Scientist: The target is a bacterial DUF6362 domain-containing protein: MQTIKQHEIDLILNNGIDHLDNLLAEACETEKMMPSVRVKQRLTHWMDYKTEWTAYGYSKGKSRLPKPTPKQIDRYDLVIEMLSEHCTLEERKLIWAVNHSGAFRDRGPQWSKIGKILHINYRTVKRRYLDALYKLWYTLKPNTQNIEHKVLPMQSNSLNNR

The starting design is a 78-residue minibinder: SHGDEEENDRLIDELADILKDLKASATSPEAKQIVDQMEFIALLIFFRIQDHGHVHDPEVQEDVREFYELYDRYLALQ

Modelled complex:
Amino acid sequence: MQTIKQHEIDLILNNGIDHLDNLLAEACETEKMMPSVRVKQRLTHWMDYKTEWTAYGYSKGKSRLPKPTPKQIDRYDLVIEMLSEHCTLEERKLIWAVNHSGAFRDRGPQWSKIGKILHINYRTVKRRYLDALYKLWYTLKPNTQNIEHKVLPMQSNSLNNR
Amino acid sequence: SHGDEEENDRLIDELADILKDLKASATSPEAKQIVDQMEFIALLIFFRIQDHGHVHDPEVQEDVREFYELYDRYLALQ
């Protein structure tokens, strides 16, 4: 049973979109703290392509960042699972691009460069990111008649500060 | 360095411009799948540049090669 998984999901539900945003950002930081040998294969799998790919010569060895804690790894694994289970391919690409580009960066995500690659305006990138987070937040709720999924409807303010 | 940042930006712009054209012209499911793969590799290149800071990194250059191999496959379908 995923007792740790349920605890983290309860935290997301109780603390709103802002917590989910922070968790996604932490997951990308955690990934950069890990050895990079398998990152390309994982991201390629998200594209659902059956492309054979070898990792020979792609690894750069150890990260210069601190090693992640066991709890950071647990939260990272949960994030990967949530994105795989509940997000479309386009939502996963967007969420990860945003948070990867912002990881360990004082100025936050590189919204304009992401928009250039995806061929959408940076304001549209931010809006679609928020929409994807809101959708993910809502799918984590129990199937009940509740309005709490909108407890913090203007979470975009904290995203803009990032 | 400053020159590396401009080179990085120039590469990203080049890949993005190609993708814009291919998205506009792709008609078959196979062509669209190749463009989706190319888009993902462009994001991977962006990630590696963020991690390494250098367009000349061997891993970045290998991804660029893969991007252009897919581009050749796309053109062969058209």

Where do they meet?

Colleague: Every structure, and every gain, loss or tie, is computed rather than measured. The binder's first two helices lie against a target surface that mixes nonpolar side chains, including W96, A97, I117 and L118, with the lysines K32, K93, K113 and K116. Target loops contribute Y49 and H119.

Scientist: Is the binder predicted to bind better with D17->A?

Colleague: No, about the same, so we keep the start. This helix 1 aspartate has no stable contact to lose, and alanine only grazes the target's H119.

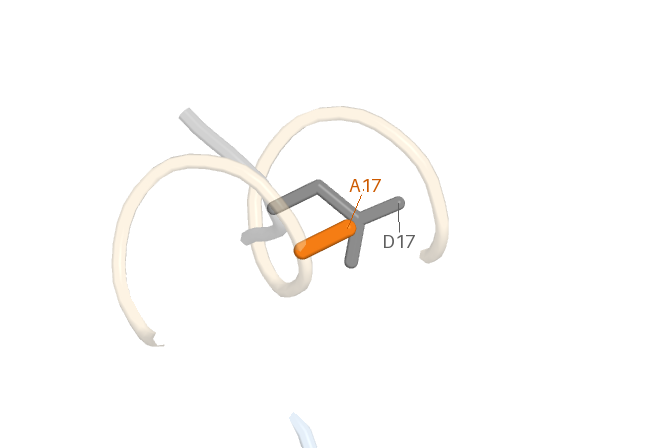
D17->A, with the old side chain gray and the new one orange; target residues are blue in these close-ups, though none is near enough to appear here. These views use one predicted model apiece and draw its polar contacts as dashes; the text goes by what most predictions agree on, which may be fewer bonds.

Scientist: Do Q37->L and F47->Y together bring stronger binding?

Colleague: No, predicted binding weakens sharply, and no reliable complex emerges. In helix 2, Q37 lies against the target's Y49 and makes a backbone hydrogen bond there, while F47 rests on the target's W96, A97 and H100. Tyrosine's hydroxyl may suit that patch poorly, but either change could be responsible.

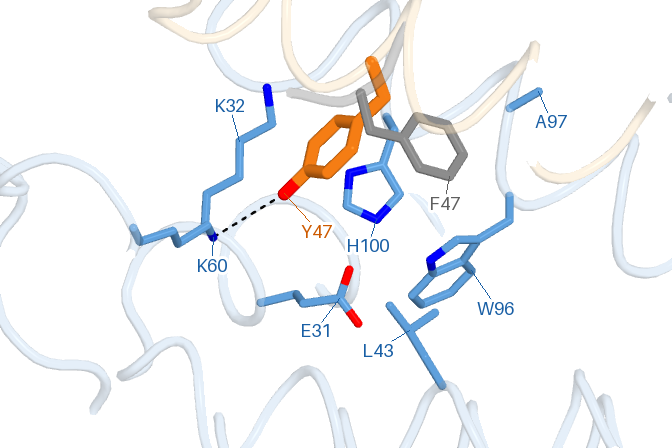
F47->Y near the target's K32, W96, A97 and H100.

Scientist: Would L43->Q with F47->L strengthen the grip?

Colleague: No, the modelled grip is far weaker, again without a dependable placement. L43 normally touches the target's K93 and I117. Making it polar while shrinking F47 plausibly erodes the nonpolar contact, though their effects can't be separated.

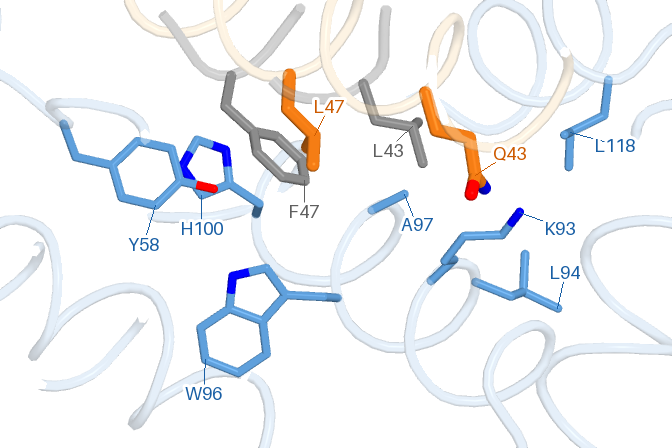
L43->Q and F47->L among the target's K93, W96, A97, H100 and L118.

Scientist: If we introduce D63->S, should we expect improvement?

Colleague: Yes, improvement is expected, and this becomes the best design so far. Neither residue at this helix 3 position holds a steady target contact, so the cause is unclear. The binder shifts, bringing its D36 against the target's Y49, its L43 against A97, and its Q50 into a hydrogen bond with the S101 backbone.

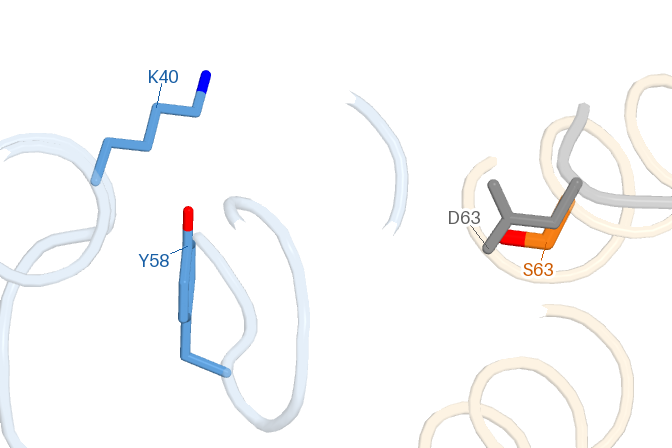
D63->S with the target's K40 and Y58.

Scientist: Building on that, does it bind better with D51->W?

Colleague: No, it is predicted to be much worse. D51, in helix 2, forms salt bridges with the target's K32 and K62. Tryptophan still touches K32 but cannot pair with its charge, which probably explains the decline.

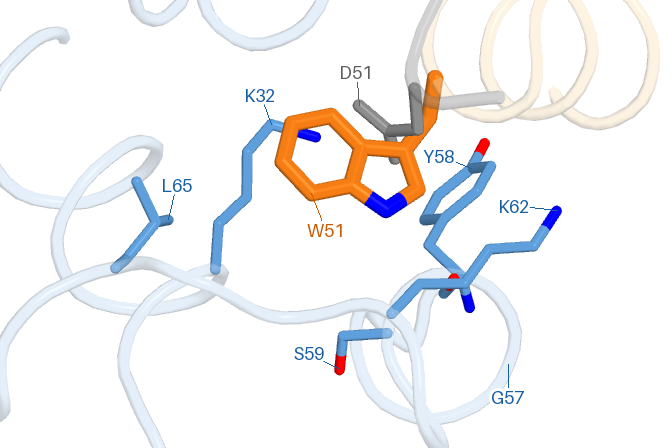
D51->W beside the target's K32, Y58 and K62.

Scientist: Do L44->F and F46->V bring stronger binding?

Colleague: No, computed binding matches the best design so far, so neither is kept. Position 44 trades the target's Y56 for W96 and H100. Valine at 46 retains the target's Q110 and K113 but loses S101 and I117, while helix 1 gains contacts. Gains and losses may cancel.

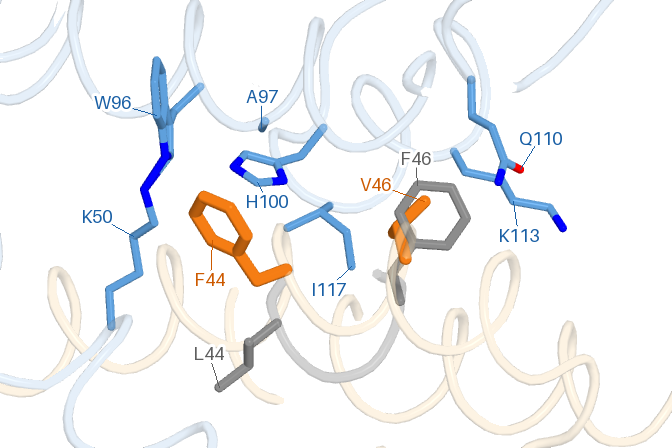
L44->F and F46->V near the target's W96, H100, Q110, K113 and I117.

Scientist: Would E39->R tighten the grip?

Colleague: No, the predicted grip is far weaker, with no trustworthy pose. E39, in helix 2, sits near the target's like-charged E90, but it also forms a salt bridge with K93 and touches L118. Arginine would turn attraction to K93 into repulsion, apparently outweighing any benefit near E90.

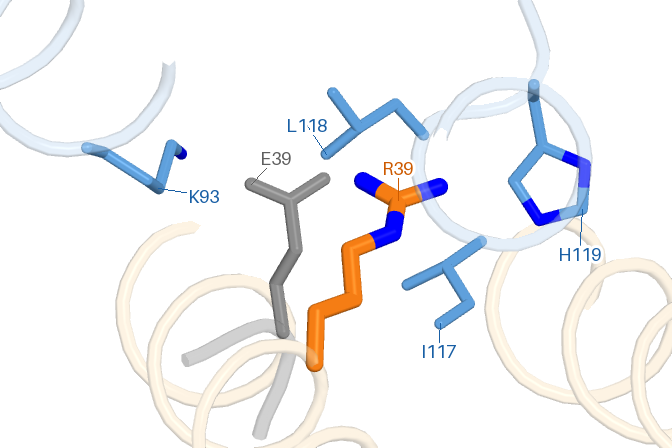
E39->R overlaid on the earlier pose, with the target's K93, I117 and L118.

Scientist: Should we expect improvement from F46->K?

Colleague: No, expect a steep decline, with the binder's position left uncertain. F46 lies against the target's S101, Q110, K113 and I117. Lysine would put a positive charge beside K113 and against nonpolar I117, a likely mismatch on both counts.

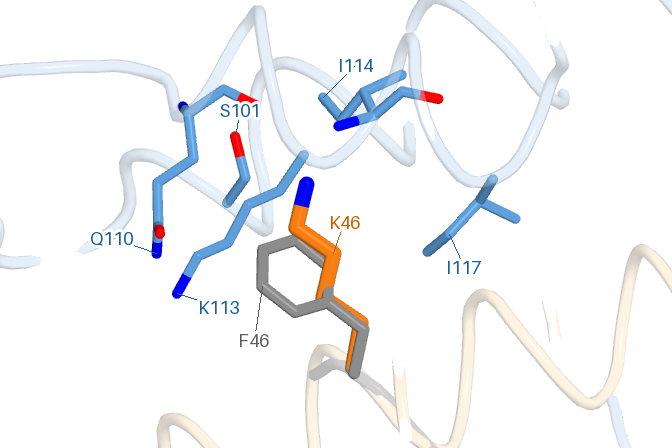
F46->K overlaid on the earlier pose, with the target's Q110, K113, I114 and I117.

Scientist: Does the binder do better with L43->F?

Colleague: Yes, predicted binding is better, and the change joins S63 in the best design so far. Phenylalanine keeps leucine's contacts with the target's K93, A97 and I117 and reaches I114 and L118 too, suggesting that the ring fills this hydrophobic hollow more fully. The pose shifts, and the binder's Q50 switches its hydrogen bonding from the target's S101 and Q110 to H100.

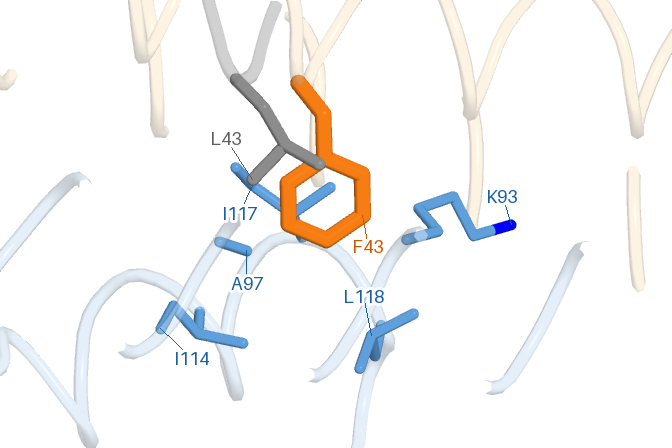
L43->F among the target's K93, A97, I114, I117 and L118.

Scientist: Does F40->M bring stronger binding?

Colleague: No, computed binding weakens, so we leave it out. F40, in helix 2, touches the target's M47 and Y49. Methionine keeps both and adds W53 and K93, so the contacts don't explain the loss.

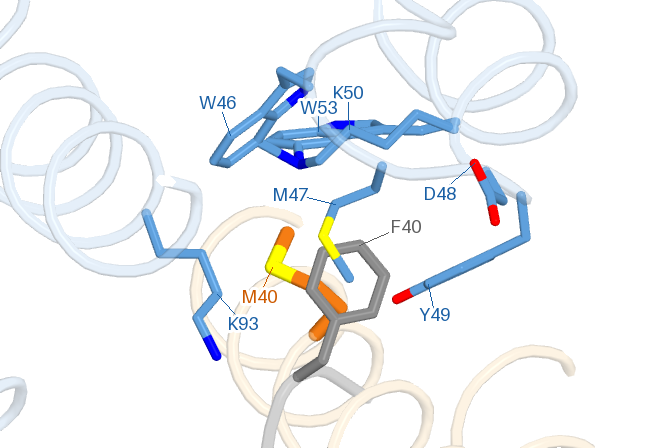
F40->M near the target's M47, Y49, W53 and K93.

Scientist: Would D9->P strengthen the grip?

Colleague: No, it greatly weakens the modelled grip. D9's salt bridge to the target's K113 disappears and the binder shifts. Proline also lacks the backbone NH that a helix uses for hydrogen bonding, so it may disturb helix 1.

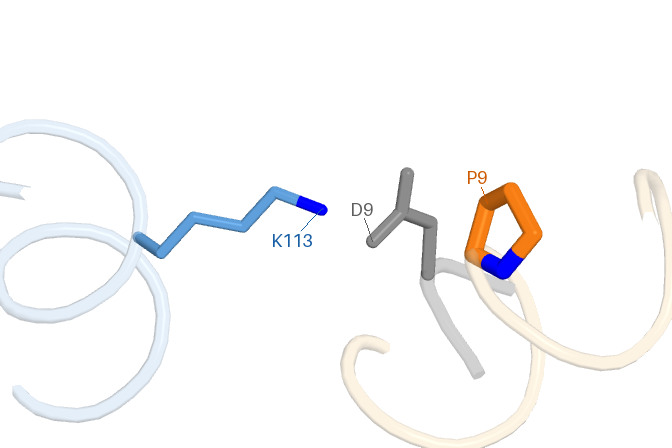
D9->P beside the target's K113.

Scientist: And should we expect improvement from D9->N?

Colleague: No, expect a decline, though a smaller one than with proline. Asparagine has nearly aspartate's shape but no charge, and it only brushes the target's K113 as the pose shifts. Both results point to the charge pair mattering.

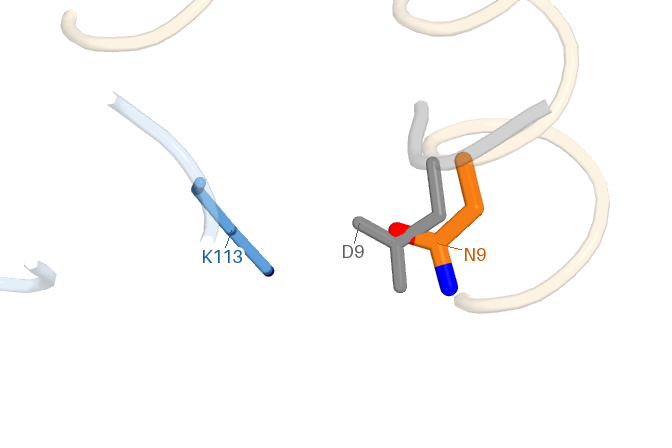
D9->N beside the target's K113.

Scientist: Is binding better with D51->G?

Colleague: No, it is predicted to be far worse. D51 now has a salt bridge to the target's K32 and hydrogen bonds to Y56 and H100. Glycine holds no lasting contact, and the binder moves. Since bulky and tiny replacements both fare badly, the carboxylate is probably what counts.

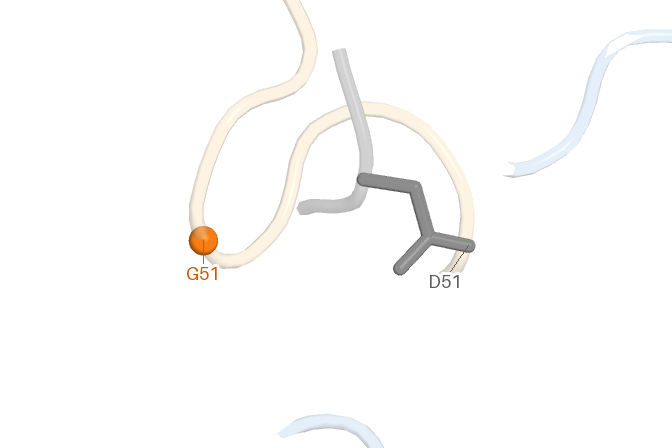
D51->G, with the old binder overlaid on the new pose and no target residue near enough to draw.

Scientist: Do A16->M and L44->I bring stronger binding?

Colleague: No, predicted binding drops sharply, with no credible arrangement of the complex. A16, in helix 1, sits against the target's K116, and L44 currently meets the target's Y49. Methionine might crowd the first spot, or isoleucine's branching might fit the second poorly; this variant can't say which.

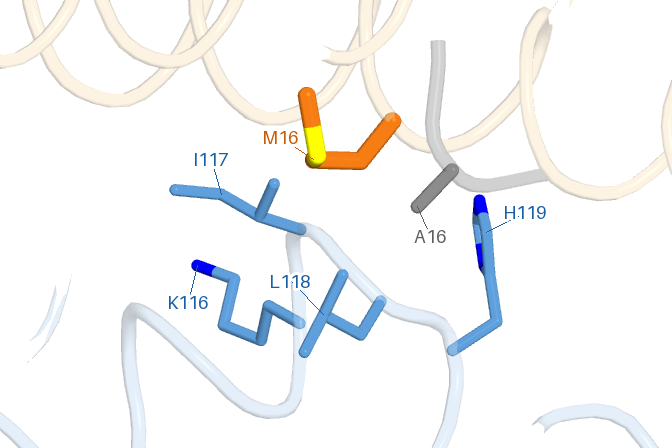
A16->M near the target's K116, I117 and H119.

Scientist: Would F40->V strengthen the grip?

Colleague: No, computed binding stays roughly where it is, so F40 remains. Valine keeps the target's Y49 but loses M47, and the binder's E39 slips off the target's L118. The aromatic ring seems dispensable here.

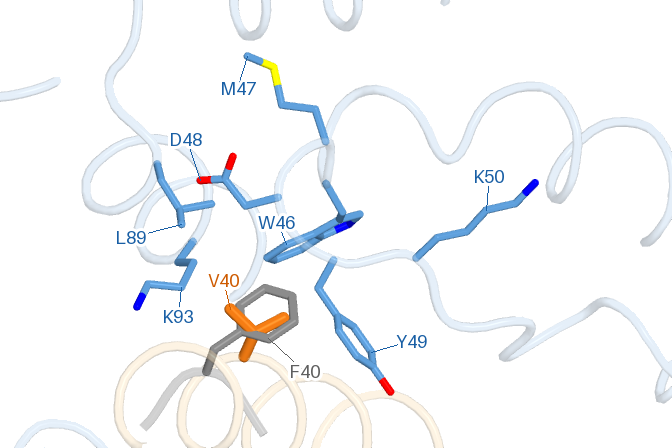
F40->V near the target's M47, Y49 and K93.

Scientist: If we introduce K20->R, should the binder improve?

Colleague: No, expect a decline. Either side chain reaches from helix 1 to the target's H119. With arginine, though, the pose shifts: the binder's F43 loses the target's K93, and its D51 loses the hydrogen bond to H100. The cost may arise at those distant spots.

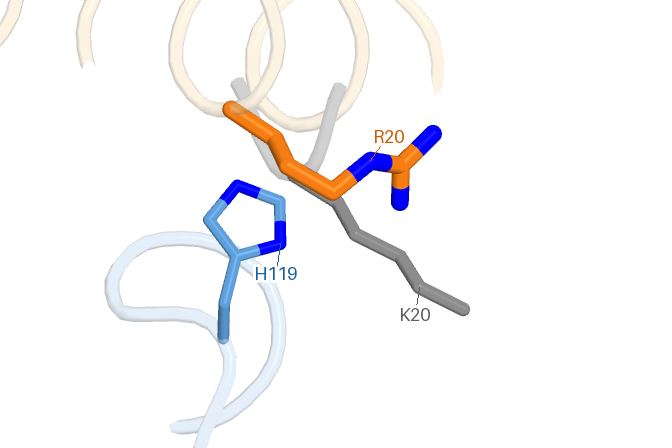
K20->R beside the target's H119.

Scientist: Does it bind better with F40->M and F46->L together?

Colleague: Yes, predicted binding improves, and both enter the best design so far. M40 leaves the target's M47, keeps Y49, and settles against W46, T54, K93 and W96. L46 retains only the target's K113 and I117. The binder shifts, its D36 gaining a hydrogen bond to the target's Y49 and a salt bridge to K93, and its K23 a hydrogen bond to the I117 backbone.

Since F40->M alone scores as a loss, F46->L makes the difference in this pairing, perhaps by letting helix 2 reseat. Its effect without M40 is unknown.

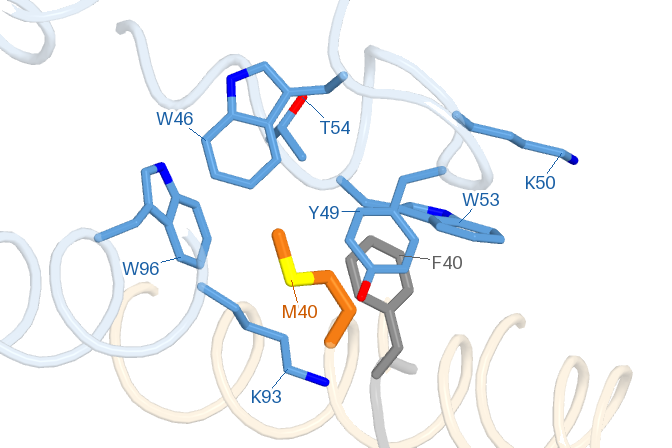
F40->M among the target's W46, Y49, T54, K93 and W96.

Scientist: Do Q37->M and I41->V bring stronger binding?

Colleague: No, modelled binding matches the best design so far, so neither is kept. Methionine gives up Q37's hydrogen bond to the target's D48 backbone, keeps W53 and adds Y49. At 41, also in helix 2, valine touches the target's W53 just as isoleucine does.

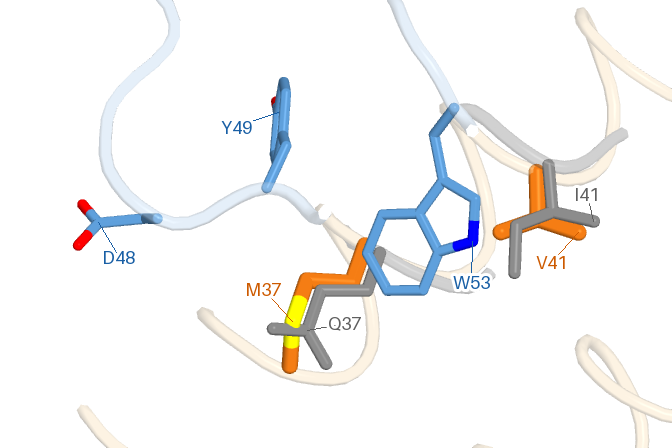
Q37->M and I41->V near the target's D48, Y49 and W53.

Scientist: Would Q37->M alone strengthen the grip?

Colleague: No, predicted binding stays about level, and Q37 remains. The same exchange appears, with nonpolar contact on the target's Y49 apparently offsetting the lost hydrogen bond. That suggests I41->V is close to neutral too.

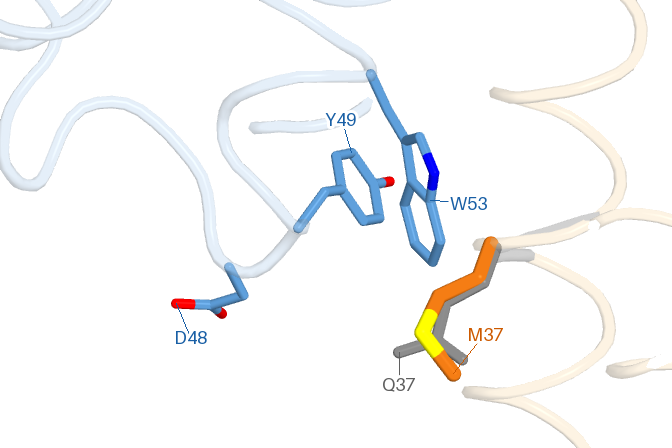
Q37->M near the target's D48, Y49 and W53.

Scientist: Which design is best overall?

Colleague: The one carrying F40->M, L43->F, F46->L and D63->S, which is predicted to bind far better than the start, with a confidently modelled interface. Its sequence is: SHGDEEENDRLIDELADILKDLKASATSPEAKQIVDQMEMIAFLILFRIQDHGHVHDPEVQESVREFYELYDRYLALQ

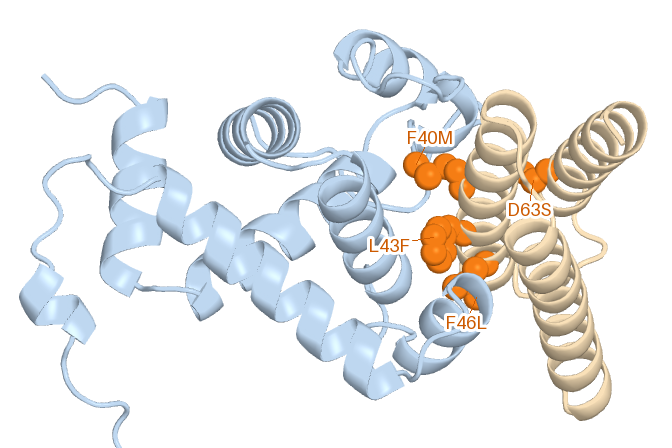
The final complex, with the target pale blue, the binder pale orange, and side chains that differ from the start as orange spheres.

Scientist: What does this target want from a binder?

Colleague: The predictions favor a nonpolar face on helix 2, ringed by acids. At its center, the binder's F43 covers the target's A97, I114, I117 and L118. The binder's F47 lies against the target's W96 and H100, although it is only ever changed alongside another residue. Methionine at 40 is favored when paired with leucine at 46, while 37 and 41 allow some variation.

Around that core, the predictions favor the binder's D9, E39 and D51 pairing with the target's K113, K93 and K32 respectively. They also prefer lysine to arginine at binder position 20 and, for unclear reasons, serine to aspartate at 63. They argue against removing or reversing those acidic charges, putting lysine at 46 or proline at 9, and assuming that more contacts always make a better design.